The starting design was a 91-residue minibinder that laid two helices against a GPW/gp25 family protein from an unclassified Roseomonas, covering a target helix and the adjoining loop and strand. Every structure and binding effect described here was predicted by computation, not measured in a laboratory.

Target: MIGTQAKPLRGVRLPLVGPTGWGWIADPEAADQAVRAVLLTEPGERIGRPLFGAGLRRFLFQPNSLETRTRMRLTIEEAMARDLPRLKLEGVEIMTAPREPERLEITVRFRIPGSAVPQAATVGLNLQGGG

Starting binder: SEEEKEKELEKLQIKKQRIMDKLFHLFNENLFEKAEKAAEKLMKKVKSEKEKKKVIKAYDEIVDKISEAQIKVLRKINKKYLKGLEKIGNQ

Modelled complex:
């Protein structure tokens, strides 16, 4: 099923990304969008869900160090457990973009319960802001 | 050596991931799935949008409580992980 015509039959706590409003997660595209929303949202940005979001802006202007990347990983793990507890988190990888020492690529690997197919969502973060 | 430290860090991460997988399995199979099935049964019985919103709200509250318990365990796992990192870094 593609687009806004889908009517999920199972309920989960997810941001509403389609025009139809609240619904259960039923497909990989909705799960991908939800994971991206966690990674890109600051707490306080969602009306009615003030704790939603990993809050990755707290890491801006910090050095690209093992300590910073470790703290980011643990922060993302907690946000995934809080905001998307029904998705199985299989890993969080934070890598420096090739030849861009201040740009990180954050990949979250996850799985929908009952699905044999692993998924990954990747977002970029520039530690100097922007982008 | 630095190569040995890198191998120890990788082993530490793998061990943590295995513990996290067991945590997810226990909570998902025993608590989250049961809460979801209960909500699905109620959603089939209720007709009005007002009653449907009450079921969704009750489900969200239960999931919040389950998630809070899971996060407390995750924080303990992460505390041990951070101690392991310190030991490797101090070698």
């Amino acid at each position: 099923m593609i687009g806004t015509q889908a009517k999920p039959l199972r309920g989960v706590r997810l941001p509403l990304v389609g025009p139809t409003g609240w619904g259960w997660i039923a497909d990989p595209e909705a799960a991908d969008q939800a994971v991206r929303a966690v990674l890109l949202t600051e707490p306080g940005e969602r009306i009615g869900r003030p704790l939603f979001g990993a809050g990755l802006r707290r890491f801006l202007f910090q050095p690209n160090s093992l300590e910073t990347r470790t703290r980011m990983r643990l922060t993302i793990e907690e946000a995934m457990a809080r905001d998307l507890p029904r998705l199985k988190l299989e890993g969080v990888e934070i890598m420096t973009a090739p030849r861009e020492p201040e740009r990180l690529e954050i990949t979250v690997r996850f799985r929908i319960p009952g699905s044999a197919v692993p998924q990954a969502a990747t977002v970029g973060l520039n530690l100097q802001g922007g982008g | 050596s630095e190569e040995e430290k890198e191998k120890e860090l990788e082993k530490l991460q793998i061990k943590k991931q295995r513990i996290m997988d067991k945590l997810f399995h226990l909570f998902n199979e025993n608590l989250f799935e049961k809460a979801e099935k209960a909500a699905e049964k109620l959603m089939k019985k209720v007709k009005s949008e007002k009653e449907k919103k009450k079921v969704i709200k009750a489900y969200d509250e239960i999931v919040d409580k389950i998630s809070e318990a899971q996060i407390k365990v995750l924080r303990k796992i992460n505390k041990k992980y951070l101690k392991g990192l310190e030991k490797i870094g101090n070698q």

The binder's first helix ran past the target's Glu77, Arg86 and Lys88, with binder Phe24 against the loop and strand. Its second helix lay along target Leu74 to Arg82 and also reached target Arg13 and Trp22.

The first design changed aspartate 21 to glutamate and leucine 82 to alanine. Asp21 had formed a salt bridge with target Lys88, and Leu82 had rested on target Leu74. By the model, this design was much less likely to bind. No reliable placement emerged, so either a misfit of the longer acid or lost hydrophobic cover could have been responsible.

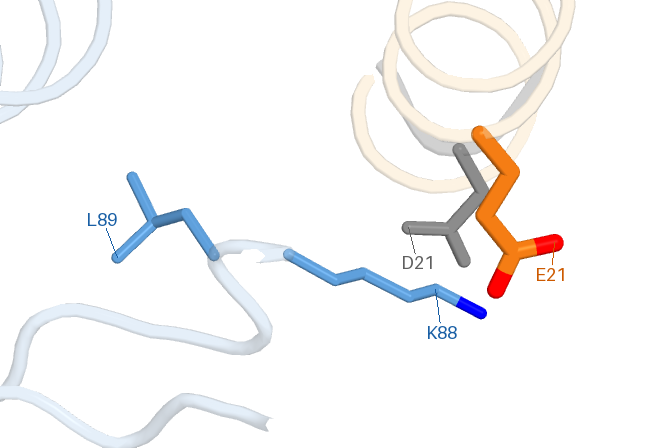
Aspartate 21 to glutamate beside target Lys88 and Leu89, with the old side chain gray, the new one orange and the target blue. Each close-up shows one of several predicted models, with close polar atoms joined by dashes; the text counts only contacts that most of the models share.

Next came asparagine 28 to tyrosine and glutamate 36 to aspartate, replacing a hydrogen bond and a salt bridge to target Arg86. Expected affinity stayed about level, and the starting design was retained. Asp36 kept the bridge, while Tyr28 lay against target Arg86 and Pro113. A new hydrogen bond from binder Tyr59 to that arginine may have compensated.

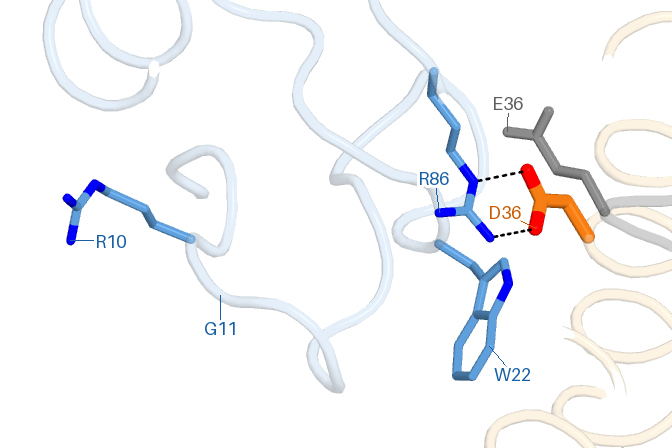
Glutamate 36 to aspartate near target Trp22 and Arg86.

Aspartate 21 to leucine, at the partner of target Lys88, was paired with glutamate 40 to tyrosine, where there had been no lasting contact. The pair was expected to reduce affinity sharply. Neither new residue engaged the target, and binder Phe24 slipped off target Arg86. Leucine cannot form a salt bridge, a plausible but unisolated cause.

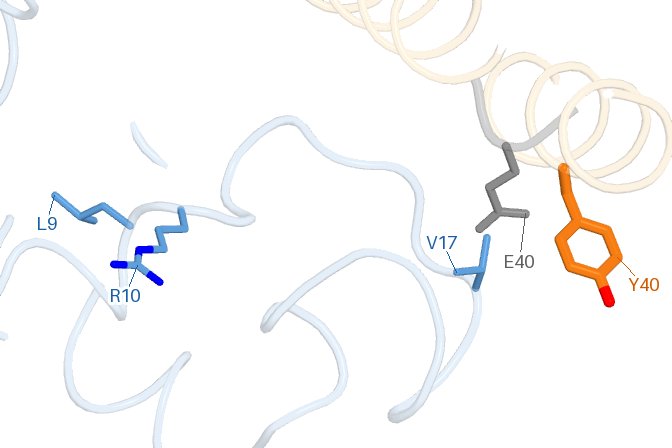
Glutamate 40 to tyrosine near target Leu9, Arg10 and Val17.

Glutamate 33 to arginine and valine 63 to leucine altered residues that had grazed target Arg86 and leaned on target Arg13, respectively. The model made binding less likely. Both replacements lacked stable contacts, and binder Ile56 left target Trp22. Added positive charge near an arginine may have hurt.

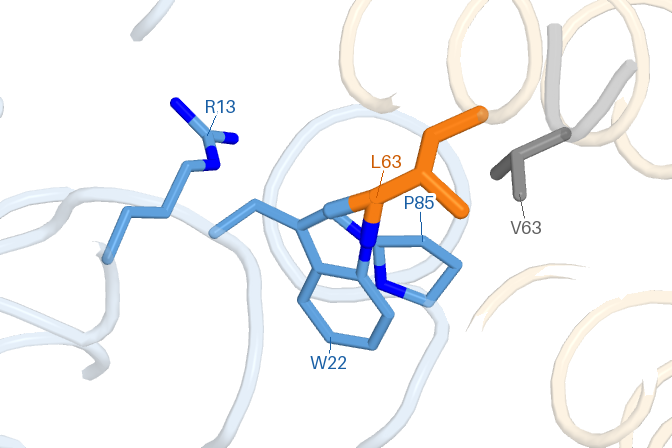
Valine 63 to leucine near target Arg13, Trp22 and Pro85.

Another design combined glutamate 40 to alanine with tyrosine 59 to lysine. Only Tyr59 had reached the target, brushing Arg86. Predicted binding was essentially unchanged, so neither mutation was kept. Neither new residue held a contact, and the binder shifted and let go of target Arg13, which suggests that contact was dispensable.

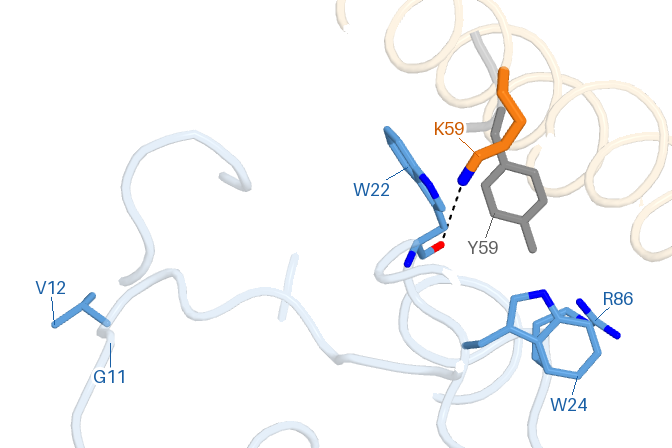
Tyrosine 59 to lysine near target Trp22, Trp24 and Arg86.

Aspartate 64 to glutamate lengthened a salt-bridge partner of target Arg13, while glutamate 86 to aspartate shortened a residue with no regular contact. Together they were expected to enhance affinity, and this became the best design so far, carrying both forward. Oddly, Glu64 lost the bridge and Asp86 sat near the like-charged target Glu67. The benefit may have arisen elsewhere: binder Glu6 and Leu9 met target Leu66, and binder Gln13 hydrogen-bonded to target Glu77.

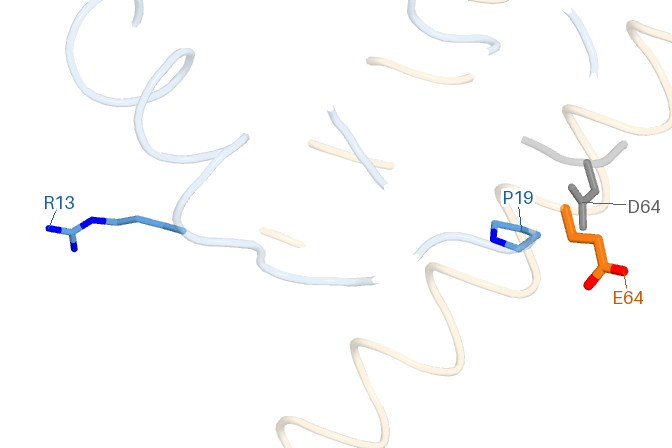
Aspartate 64 to glutamate near target Arg13 and Pro19.

On that background came glutamate 36 to tryptophan and valine 63 to phenylalanine. Glu36 had bridged to target Arg86 and touched target Trp24, whereas Val63 was now free. Binding became far less likely, by the model. Trp36 met target Trp22 and Trp24, and Phe63 met target Pro85, but this packing apparently could not offset losing the bridge and several first-helix contacts.

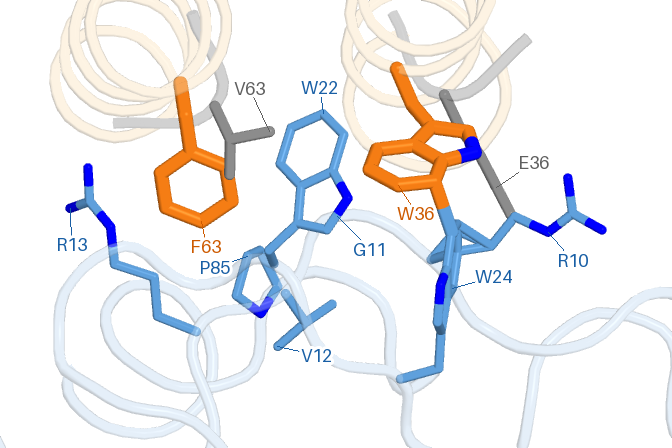
Glutamate 36 to tryptophan and valine 63 to phenylalanine near target Trp22, Trp24 and Pro85.

Lysine 16 to phenylalanine accompanied glutamate 33 to leucine. Lys16 had paired with target Glu77, and Glu33 had skimmed target Arg86. A large reduction in affinity was expected. The model found no dependable arrangement, perhaps because an uncharged ring cannot satisfy the target's glutamate.

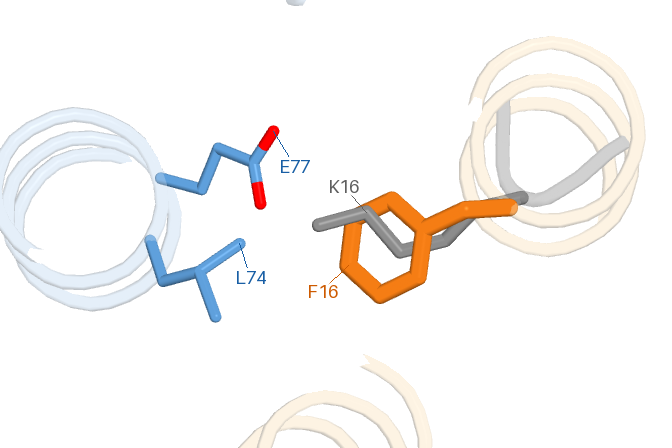
Lysine 16 to phenylalanine, overlaid on the earlier design's pose, near target Leu74 and Glu77.

Glutamate 36 to tryptophan was then combined with tyrosine 59 to lysine. Both old residues had touched target Trp24, Tyr59 with a hydrogen bond, and Glu36 had bridged to target Arg86. This design was less likely to bind, by the model. The binder shifted, with Trp36 on target Trp22 and Lys59 just reaching target Thr20. The missing bridge was again a suspect.

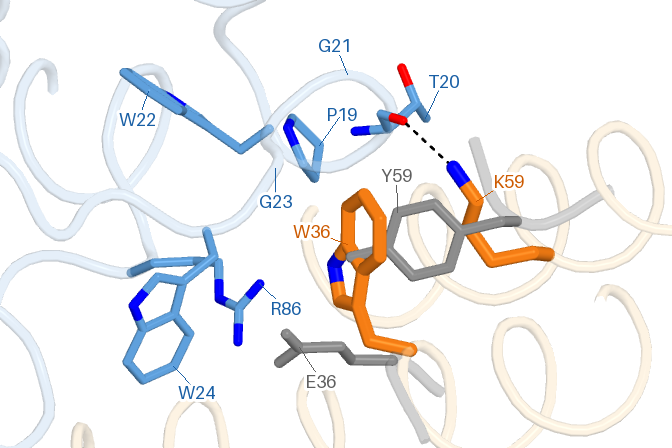
Glutamate 36 to tryptophan and tyrosine 59 to lysine near target Thr20, Trp22, Trp24 and Arg86.

Glutamine 17 to valine and asparagine 28 to threonine replaced two amides. Gln17 had hydrogen-bonded to the backbone of target Leu89, and Asn28 to target Arg86 and the Pro85 backbone. Expected affinity fell steeply. Thr28 kept the backbone bond and rested on the arginine, but Val17 held nothing. Both replacements are β-branched and may also have weakened the helix.

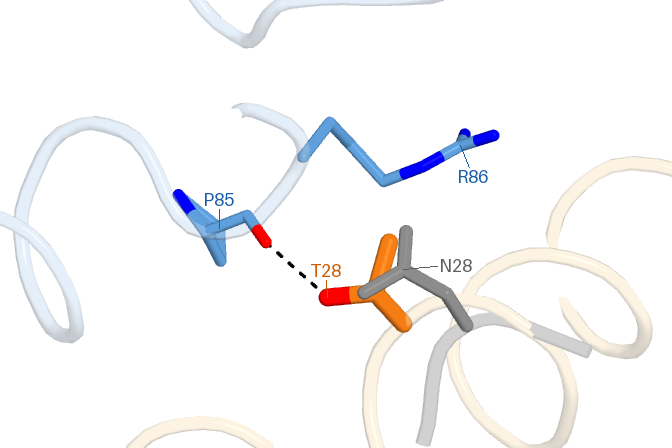
Asparagine 28 to threonine beside target Pro85 and Arg86.

Asparagine 28 to methionine, at the same hydrogen-bonding position, came with tyrosine 81 to phenylalanine, whose ring had covered target Thr70 and Leu74. The model judged binding about equally likely, and the pair was not adopted. Phe81 preserved the packing and Met28 lay on target Arg86, which binder Tyr59 now hydrogen-bonded. Asn28's own bonds therefore looked replaceable.

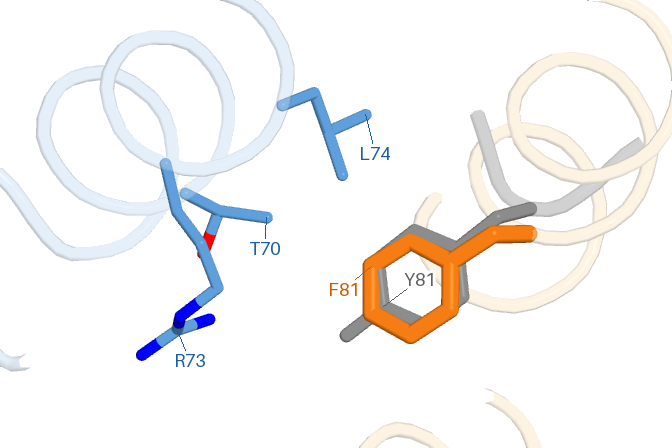
Tyrosine 81 to phenylalanine beside target Thr70, Arg73 and Leu74.

Phenylalanine 24 to threonine was tried with asparagine 78 to histidine. Phe24 had spanned target Arg86, Leu87 and Lys88, while Asn78 had touched target Leu74 and hydrogen-bonded to target Glu78. These mutations were expected to reduce affinity greatly. No trustworthy complex resulted, and threonine was probably too small to replace the ring.

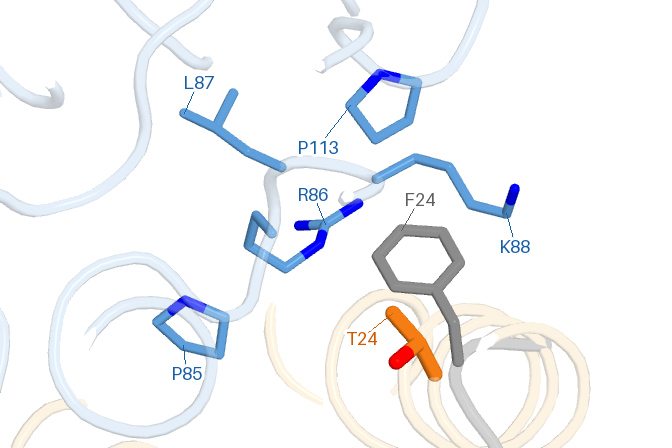
Phenylalanine 24 to threonine, overlaid on the earlier design's pose, near target Arg86, Leu87 and Lys88.

Isoleucine 71 to arginine and asparagine 78 to isoleucine both changed neighbors of target Glu78, packed by the former and hydrogen-bonded by the latter. By the model, binding was much less likely. Arg71 lay against target Arg82, possibly a repulsive pairing, and Ile78 touched the glutamate but could not hydrogen-bond to it.

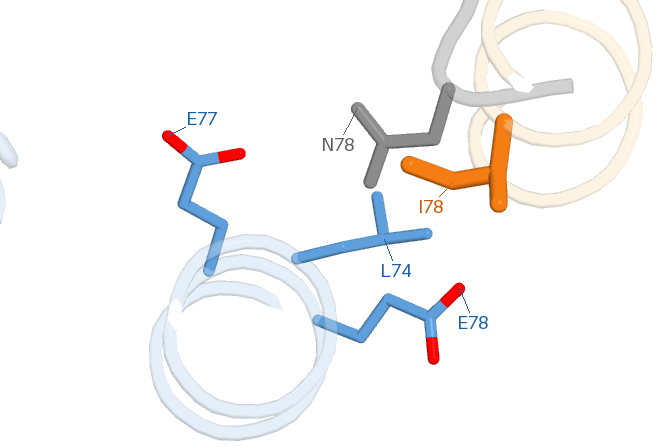
Asparagine 78 to isoleucine beside target Leu74, Glu77 and Glu78.

Methionine 20 to valine and phenylalanine 24 to methionine altered the packing on target Glu77 and on target Arg86 to Lys88. The expected loss of affinity was large. Val20 scarcely reached target Glu77, and Met24 only brushed target Ala81, suggesting that shape and reach mattered beyond hydrophobicity alone.

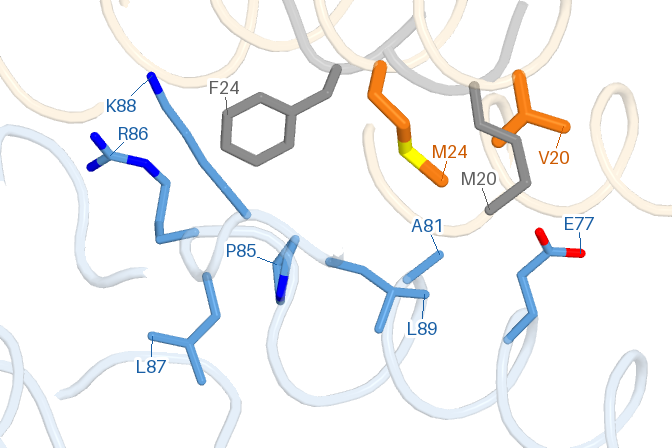
Phenylalanine 24 to methionine and methionine 20 to valine near target Glu77, Ala81 and Arg86 to Lys88.

Valine 63 to threonine, at a position then out of contact, joined leucine 82 to glutamine, which had covered target Arg71 and Leu74. The model rated this design far less likely to bind. Thr63 stayed free, Gln82 only grazed target Thr70 and Leu74, and binder Tyr81 lost its packing. A polar side chain probably suited this hydrophobic patch poorly.

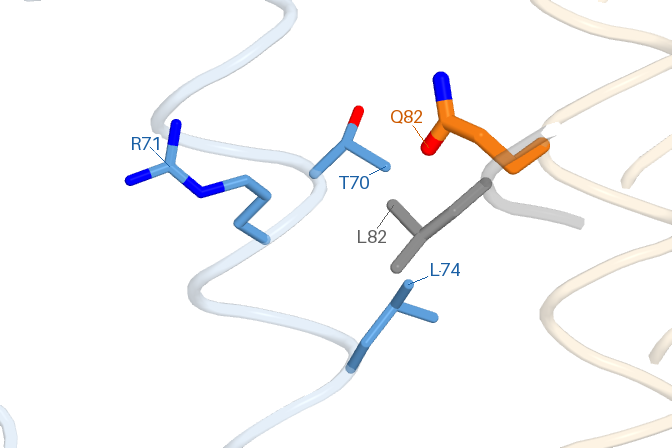
Leucine 82 to glutamine beside target Thr70, Arg71 and Leu74.

Lysine 11 to alanine was paired with isoleucine 71 to histidine. Lys11 had no persistent contact, and Ile71 had rested on target Glu78. The combination was expected to enhance affinity and became the best design so far. Ala11 stayed clear, while His71 packed against target Glu78 and Arg82, where a polar, mostly neutral ring may fit better than arginine. The binder also shifted, releasing target Leu66, setting its Ser67 on target Arg82 and bonding its Gln70 to the target's Ala81 backbone, so histidine alone cannot be credited.

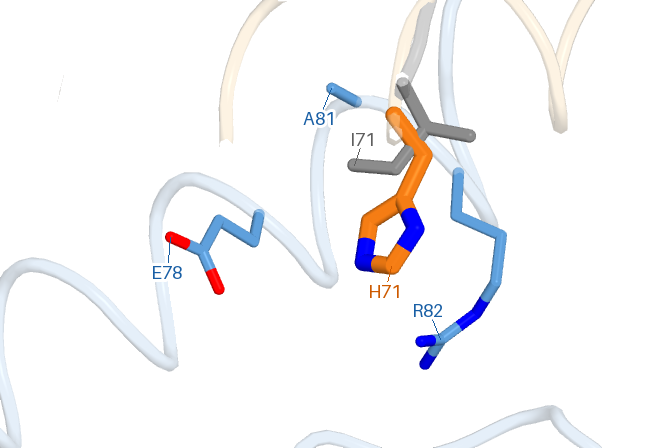
Isoleucine 71 to histidine beside target Glu78, Ala81 and Arg82.

That design was the best overall, with a confidently modelled interface and better predicted binding than the start. It carried lysine 11 to alanine, aspartate 64 to glutamate, isoleucine 71 to histidine and glutamate 86 to aspartate.

Final binder: SEEEKEKELEALQIKKQRIMDKLFHLFNENLFEKAEKAAEKLMKKVKSEKEKKKVIKAYDEIVEKISEAQHKVLRKINKKYLKGLDKIGNQ

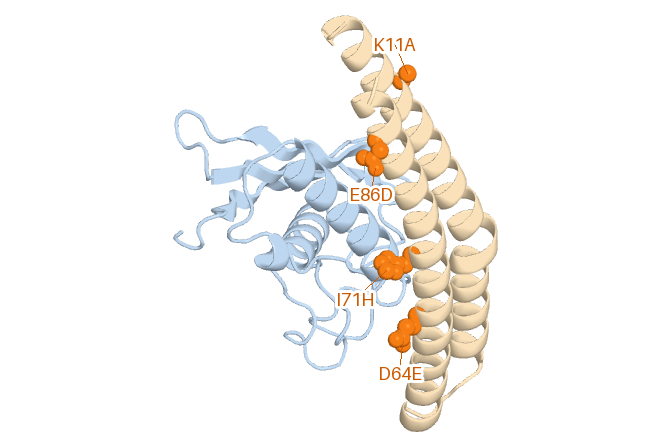
The whole final complex, with the target pale blue, the binder pale orange and side chains that differ from the start as orange spheres.

Because mutations came in pairs, the preferences at single positions are inferences. On the binder's first helix, the predictions favor Phe24 across target Arg86 to Lys88, Met20 and Lys16 at target Glu77, Asp21 opposite target Lys88, and an acid at 36 for target Arg86. Position 28 tolerates tyrosine or methionine. On the second helix, they favor Leu82 and an aromatic ring at 81 over target Leu74, Asn78 bonding to target Glu78, and His71 against target Glu78 and Arg82. They argue against trading the central salt bridges for hydrophobic bulk, shrinking the side chains at 20, 24 or 82, making 82 polar, or placing arginine at 71 beside target Arg82.